# Designing a minibinder against a DUF192 domain-containing protein

The target is a DUF192 domain-containing protein from Alteromonadaceae.

Target sequence: MPTFHSLSRFISLTCAILMTMMPGHLLAFEQVHADENAPSIEFGHAKVNMAGRTYTLELASNDTQRARGLMYRTELCDSCGMLFDFGRSRHVGMWMKNTNIALDVAYINANGKIINIEQMQPHSLQSHYSDGPVKFAIEMNVGWFAKQGLQAGDKVRLISAMPKN

Starting binder: MTLEEAHEIVLAHLRAFQEFSIIILDDEELEELYEAMEALLKNGTPEQKKTVEEVFKEDPAMKKMFEKWLKEKQ

Every structure and binding effect described here is predicted by computation, not measured.

## A12Q/S21N

Binder Ala12 rests against target Met21, while binder Ser21 hydrogen-bonds to the backbones of target Ala67 and Trp95. What do glutamine and asparagine do here?

Result: A predicted gain, making this mutant the current lead. The binder shifts and Gln12 has no stable contact. Asn21 keeps both bonds and adds packing against Trp95, which may explain the gain.

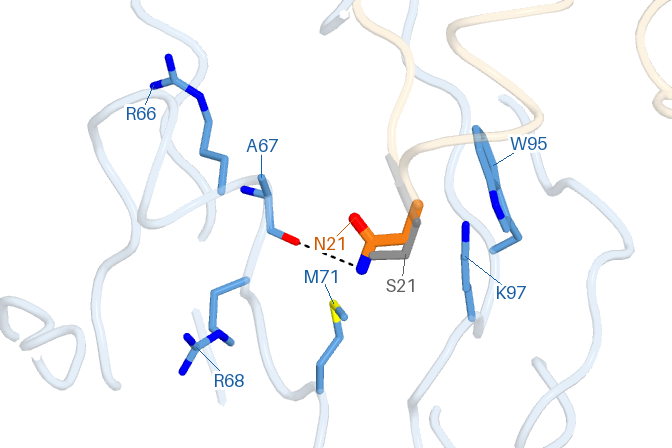
S21N near target Ala67 and Trp95, with the old side chain gray, the new one orange and target residues blue. Only one of the repeated predictions is pictured each time, with dashes for its possible hydrogen bonds; the description keeps to bonds found in a majority of the models.

## E19Q/N21P/D27T

Binder Glu19 makes a backbone hydrogen bond to target Lys97, Asn21 bonds to target Ala67 and Trp95, and Asp27 to target His91. How does changing all three fare?

Result: The modelled interface deteriorates sharply. Thr27 keeps its bond, but Gln19 loses Lys97 and binder Ile23 leaves Trp95. Pro21 packs against the target yet, unable to donate a hydrogen bond, gives up the one to Ala67. These losses probably add up.

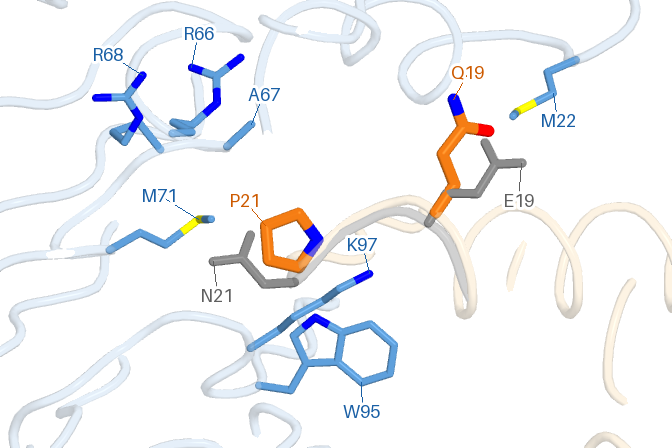
N21P and E19Q with target Ala67, Met71, Trp95 and Lys97.

## E19R/L30V

Binder Glu19 bonds to target Lys97, and Leu30, in the second helix, leans on target His91. What follows from a charge reversal and a shorter side chain?

Result: A large predicted loss. Val30 still reaches His91, but Arg19 only grazes target Leu27, Glu30 and Lys97. A positive charge may sit poorly beside the lysine.

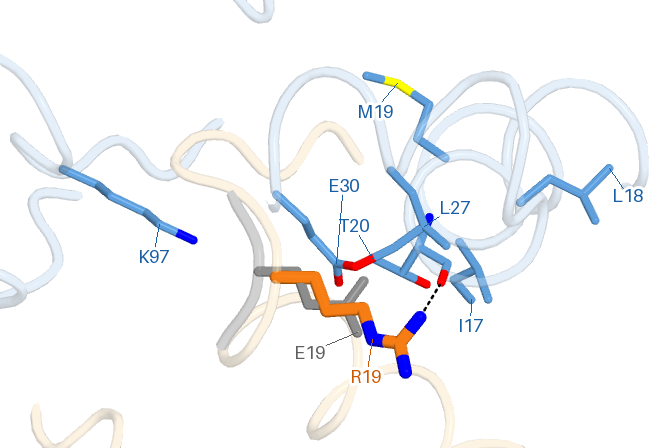
E19R with target Leu27, Glu30 and Lys97.

## F17H/Q18N

In the binder's first helix, Phe17 lies against target Trp95 and the Gln18 backbone bonds to target Lys97. How do a polar ring and a shorter amide compare?

Result: The mutant is superior by the score and becomes the current lead. In a shifted pose, Asn18 retains the Lys97 bond. His17 still packs on Trp95 and adds a hydrogen bond to target Ser127, a plausible benefit that phenylalanine's ring cannot offer.

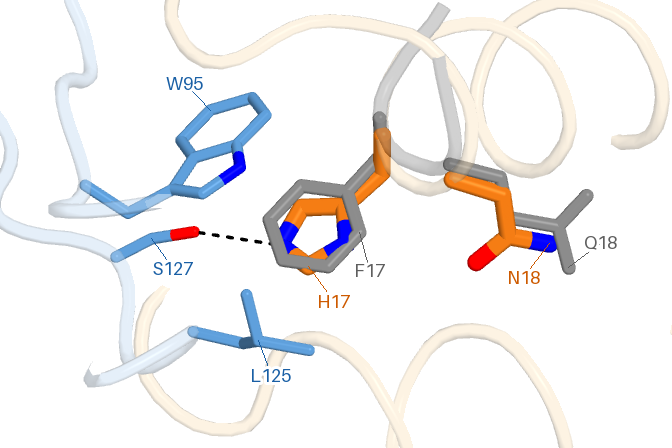
F17H and Q18N with target Trp95, Leu125 and Ser127.

## E19V/F20L

Binder Glu19 and Phe20 make backbone hydrogen bonds to target Lys97 and Trp95, respectively. What happens with aliphatic side chains at both?

Result: The modelled interface deteriorates. The binder shifts, but both bonds survive, so the contacts leave the loss unexplained.

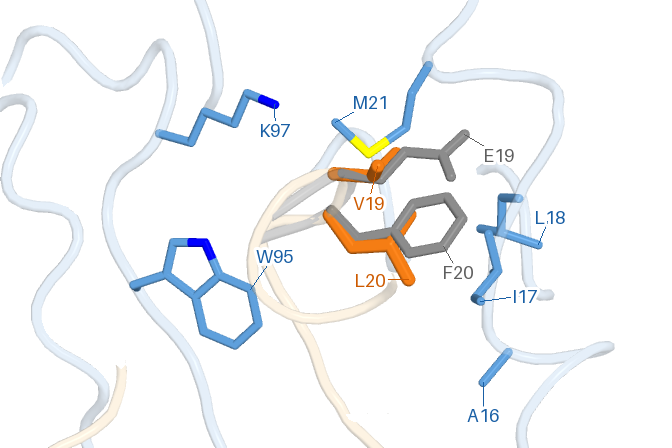
F20L and E19V near target Trp95 and Lys97, with the old binder laid onto the new pose.

## L25W/D27E/M62L

Binder Leu25 pairs backbones with target His91, Asp27 hydrogen-bonds to the same histidine, and Met62 touches target Tyr129. What is the effect of replacing them together?

Result: The modelled interface improves, and this becomes the current lead. Trp25 preserves the pairing and packs against both His91 and Tyr129, Glu27 adds packing to its bond, and Leu62 stays on Tyr129. As the pose adjusts, binder His17 bonds to the backbone of target Leu125, and Ile23 packs against target Gly93. Fuller coverage of the two rings probably helps, though no single mutation can be credited.

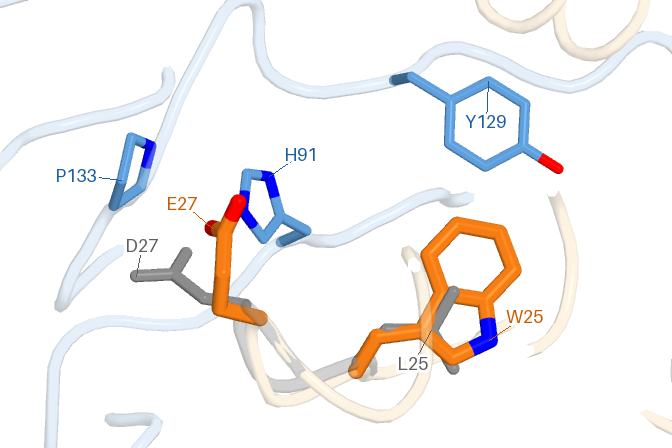
L25W and D27E with target His91, Tyr129 and Pro133.

## L30F/P60D

Binder Leu30 contacts target His91, whereas Pro60, in the fourth helix, has no lasting target contact. How do phenylalanine and aspartate perform?

Result: The mutant is far inferior by the score. The pose moves, with Phe30 still on His91 and Asp60 making no lasting contact. The contacts offer no clear cause.

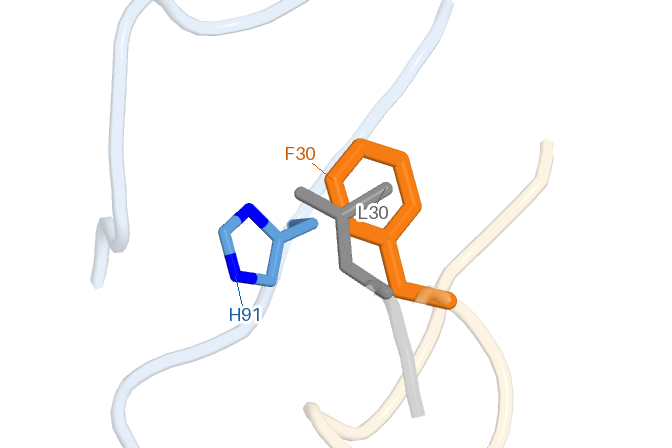
L30F beside target His91.

## N21W/I23W/D26G

Binder Asn21 touches target Ala67, Met71 and Trp95, Ile23 lies along target Gly93 and Trp95, and Asp26 forms salt bridges with target Arg88 and Arg90. What do two tryptophans and a glycine bring?

Result: The predicted loss is large, and the binder cannot be placed reliably. The bulky rings may crowd the paired strands, and glycine has no charge to offer the arginines.

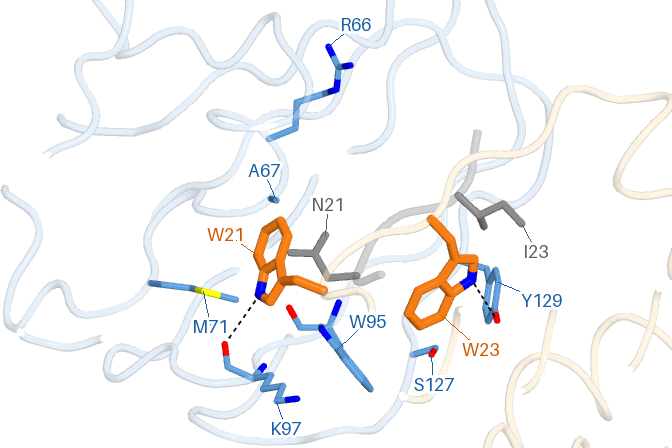
N21W and I23W with target Ala67, Met71, Trp95 and Tyr129.

## D59I/L62M

Binder Asp59 hydrogen-bonds to target Ser127 and Tyr129, and Leu62 packs against that tyrosine. What if 59 turns hydrophobic and 62 returns to methionine?

Result: The modelled interface deteriorates badly, leaving the binding position uncertain. Earlier leads carried Met62, so suspicion falls on Ile59, whose side chain cannot accept hydrogen bonds from the two hydroxyls.

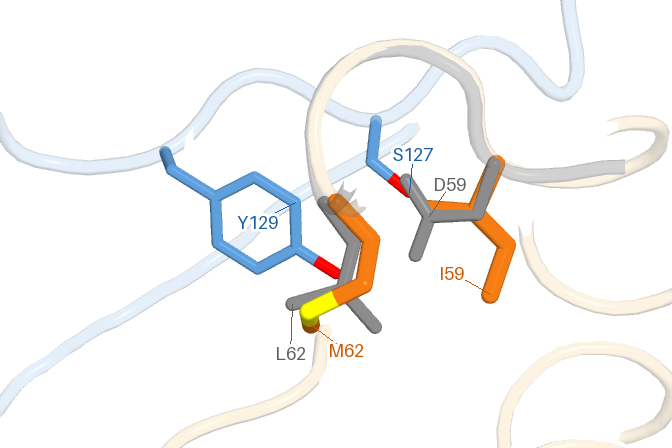
D59I and L62M near target Ser127 and Tyr129, with the mutant laid onto the earlier pose.

## N21L/I23L

Binder Asn21 bonds to target Ala67, and both it and Ile23 contact target Trp95. How does leucine serve at each?

Result: A large predicted loss, with no dependable docking arrangement. Leu21 lacks a hydrogen-bonding side chain, and Leu23 lacks the beta branching that suits strands. Either could contribute.

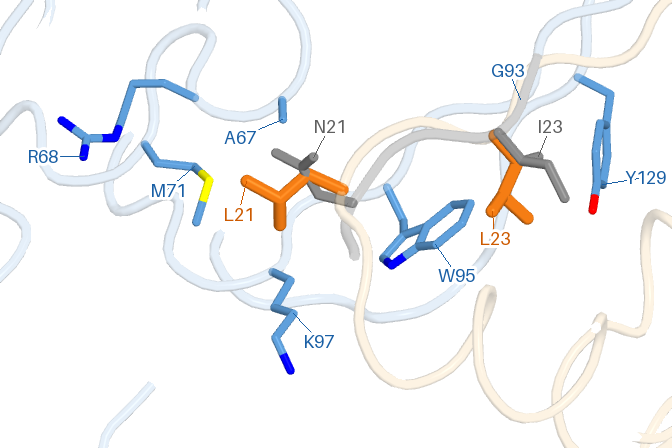
N21L and I23L near target Ala67, Gly93 and Trp95, with the mutant laid onto the earlier pose.

## H17V/I22E/M65W

Binder His17 engages target Trp95, Leu125 and Ser127, Ile22 rests on target Val92 and Met94, and Met65 on target Tyr129. What comes of valine, glutamate and tryptophan?

Result: By the score this mutant is far inferior, and its placement is unresolved. Valine removes a hydrogen-bonding ring, and glutamate brings charge to a nonpolar patch. Both are plausible causes, and the role of Trp65 is unknown.

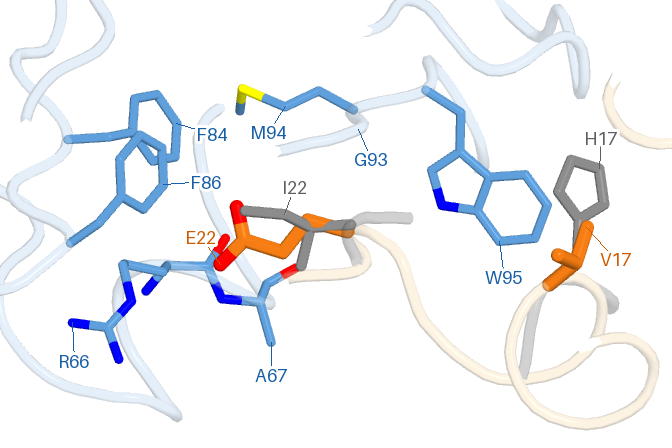
I22E and H17V with target Phe86, Met94 and Trp95.

## F20M/L30Y

The backbone of binder Phe20 bonds to target Trp95, and Leu30 sits against target His91. What does removing one ring and adding another do?

Result: The modelled interface deteriorates greatly. Both contacts persist, but binder Ile23 and Ile24 lose their packing against target Gly93 and Val92, respectively. The mutations may disturb the seating of the strand indirectly.

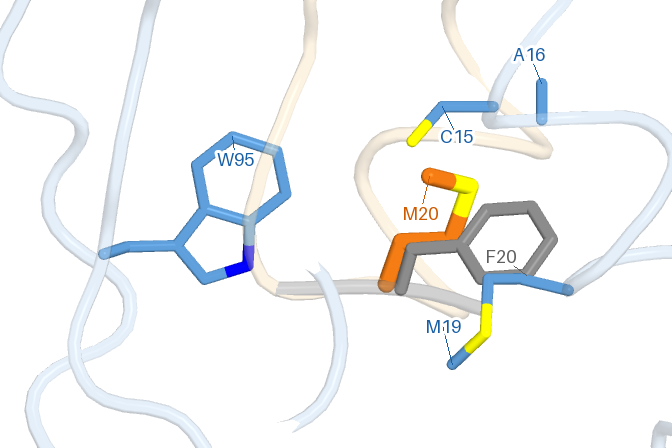
F20M near target Met19 and Trp95, with the old binder laid onto the new pose.

## H17D/M65R

Binder His17 bridges target Trp95, Leu125 and Ser127, while Met65 touches target Tyr129. How do charged replacements fare?

Result: They bring a large predicted loss and no trustworthy pose. Aspartate has no ring to lay against Trp95, and arginine may suit the tyrosine less well than methionine does.

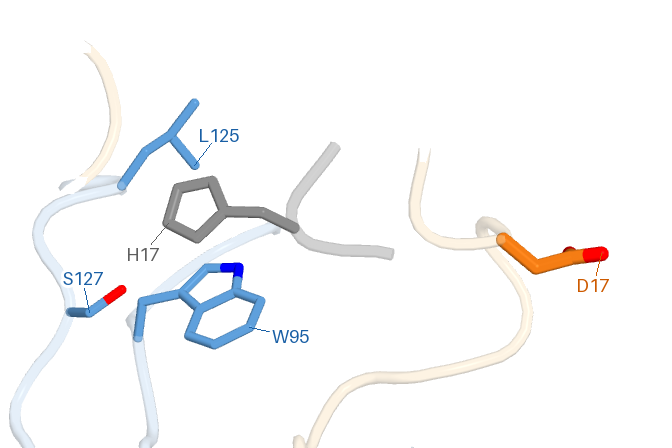
H17D near target Trp95, Leu125 and Ser127, with the mutant laid onto the earlier pose.

## I22V/D59M/A61V

Binder Ile22 contacts target Val92 and Met94, Asp59 bonds to target Ser127 and Tyr129, and Ala61 lies against Tyr129. What happens with these nonpolar substitutions?

Result: The mutant scores as far inferior, with no well-defined complex. Removing the Asp59 carboxylate is again a likely cause, although the two valines could also alter the fit.

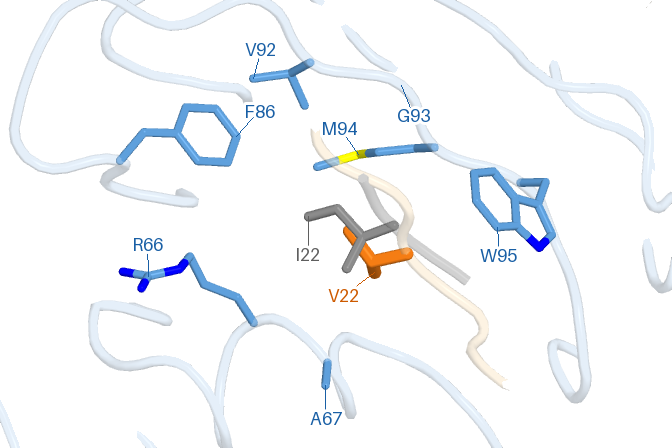
I22V near target Val92 and Met94, with the mutant laid onto the earlier pose.

## I24A/P60N

Binder Ile24 packs against target Phe86, Arg90 and Val92, and Pro60 makes no consistent contact. What do alanine and asparagine change?

Result: The score is essentially unchanged, and the current lead stays. Ala24 touches only Arg90, Asn60 has no steady partner, and binder Asn21 loses its bond to target Ala67. Binder Ile22, however, now reaches target Arg66, Phe84 and Phe86, which may compensate.

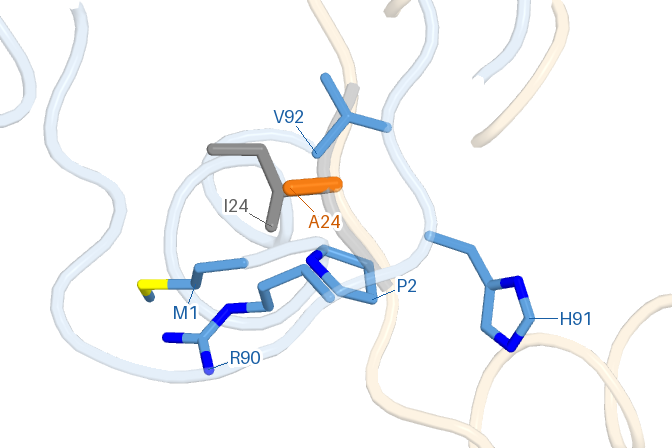
I24A near target Arg90 and Val92, with the old binder laid onto the new pose.

## I24V/E27F

Binder Ile24 covers target Phe86, Arg90 and Val92, while Glu27 both bonds to and packs against target His91. How do valine and phenylalanine compare?

Result: A predicted loss. Val24 keeps the same partners, and Phe27 packs against His91 and target Pro133 but forms no hydrogen bond. Binder Asn21 also loses its bond to target Ala67. Since that happened with I24A/P60N at no net cost, the missing His91 bond is the likelier cause.

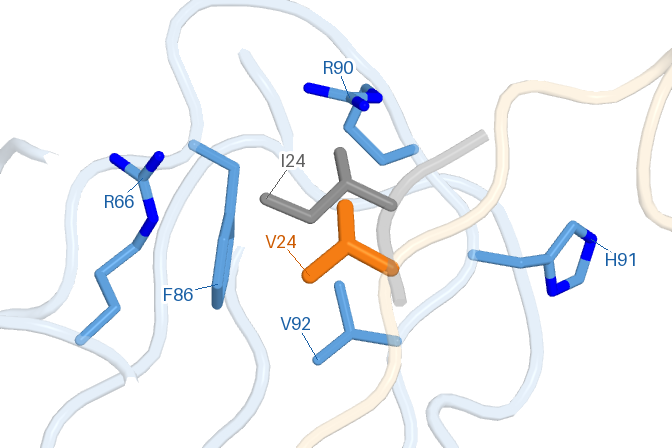
I24V with target Phe86, Arg90 and Val92.

## A16L/I22N

Binder Ala16 only brushes target Trp95, and Ile22 sits on target Val92 and Met94. What follows when the first grows and the second turns polar?

Result: The modelled interface deteriorates steeply. In a shifted pose, Leu16 meets target Phe10, while Asn22 bonds to the backbone of target Arg66 and keeps Met94 but leaves Val92. Binder Asn21 gains packing on target Lys97 and loses its bond to target Ala67. The new contacts apparently cannot replace isoleucine's fit, though Leu16 may share the blame.

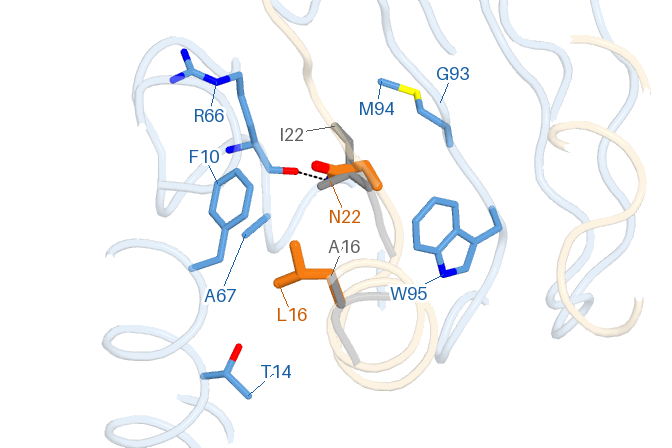
I22N and A16L near target Phe10, Arg66 and Met94, with the old binder laid onto the new pose.

## D59V/P60N

Binder Asp59 bonds to target Ser127 and Tyr129, and its neighbour Pro60 has no regular partner. What do valine and asparagine do?

Result: The predicted loss is large, and no reliable pose emerges. Asn60 was tolerated alongside I24A, which points to Val59. The aspartate's hydrogen bonds probably anchor this end of the binder.

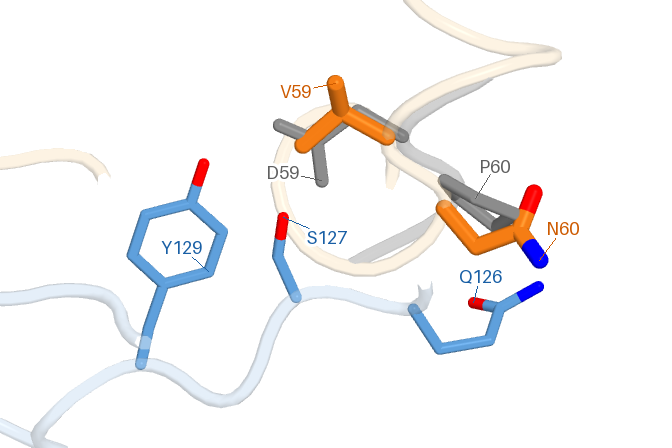
D59V and P60N near target Ser127 and Tyr129, with the mutant laid onto the earlier pose.

## H17E/I22S

Binder His17 contacts target Trp95, Leu125 and Ser127, and Ile22 contacts target Val92 and Met94. How do glutamate and serine fare?

Result: The mutant is far inferior by the score, and its position on the target is uncertain. Losing both a ring and a hydrophobic side chain probably undermines packing around Met94 and Trp95.

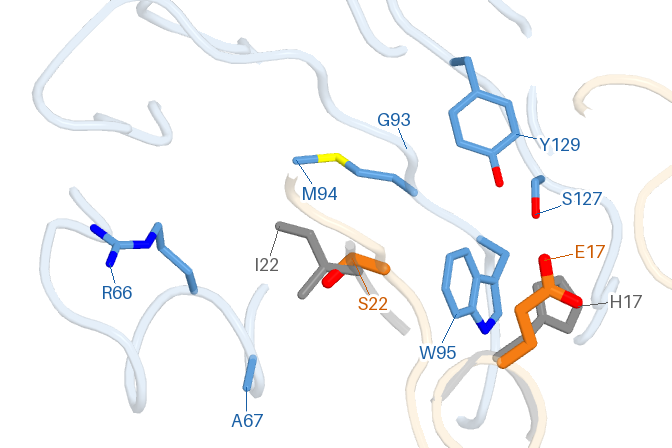
I22S and H17E near target Met94, Trp95 and Ser127, with the mutant laid onto the earlier pose.

## The best design

The lead established by L25W/D27E/M62L is the best overall and carries A12Q/F17H/Q18N/S21N/L25W/D27E/M62L. It is far superior to the start by the score, and its interface is predicted with confidence.

Final binder: MTLEEAHEIVLQHLRAHNEFNIIIWDEEELEELYEAMEALLKNGTPEQKKTVEEVFKEDPALKKMFEKWLKEKQ

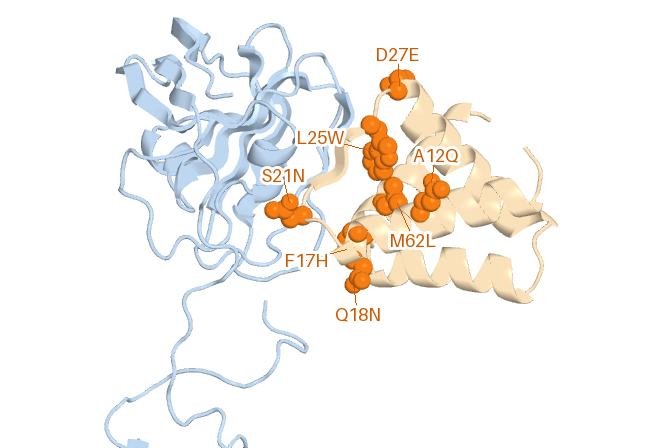
The whole final complex, with the target pale blue, the binder pale orange and side chains that differ from the start as orange spheres.

## What this target wants from a binder

The predictions favor a binder whose residues 21 to 25 pair backbones with the target at Trp95, Gly93 and His91. Along this stretch they favor a small hydrogen-bonding residue such as asparagine at 21, isoleucine at 22 and 23, and tryptophan at 25 to reach target His91 and Tyr129. Binder position 24 appears more forgiving.

Around the strand, the preferred binder residues are histidine at 17 for target Trp95 and Ser127, aspartate at 26 for target Arg88 and Arg90, and a hydrogen-bonding residue such as glutamate at 27 for target His91. Binder Asp59 bonds to target Ser127 and Tyr129, with nonpolar residues at 61, 62 and 65 packing against the tyrosine.

The predictions disfavor hydrophobic residues at binder position 59, polar ones at 22, and valine or acids at 17. Every mutant replacing binder Glu19, Phe20 or Leu30 also scores lower. Because mutations always came in groups, each of these preferences is an inference, with the case for Asp59 the strongest.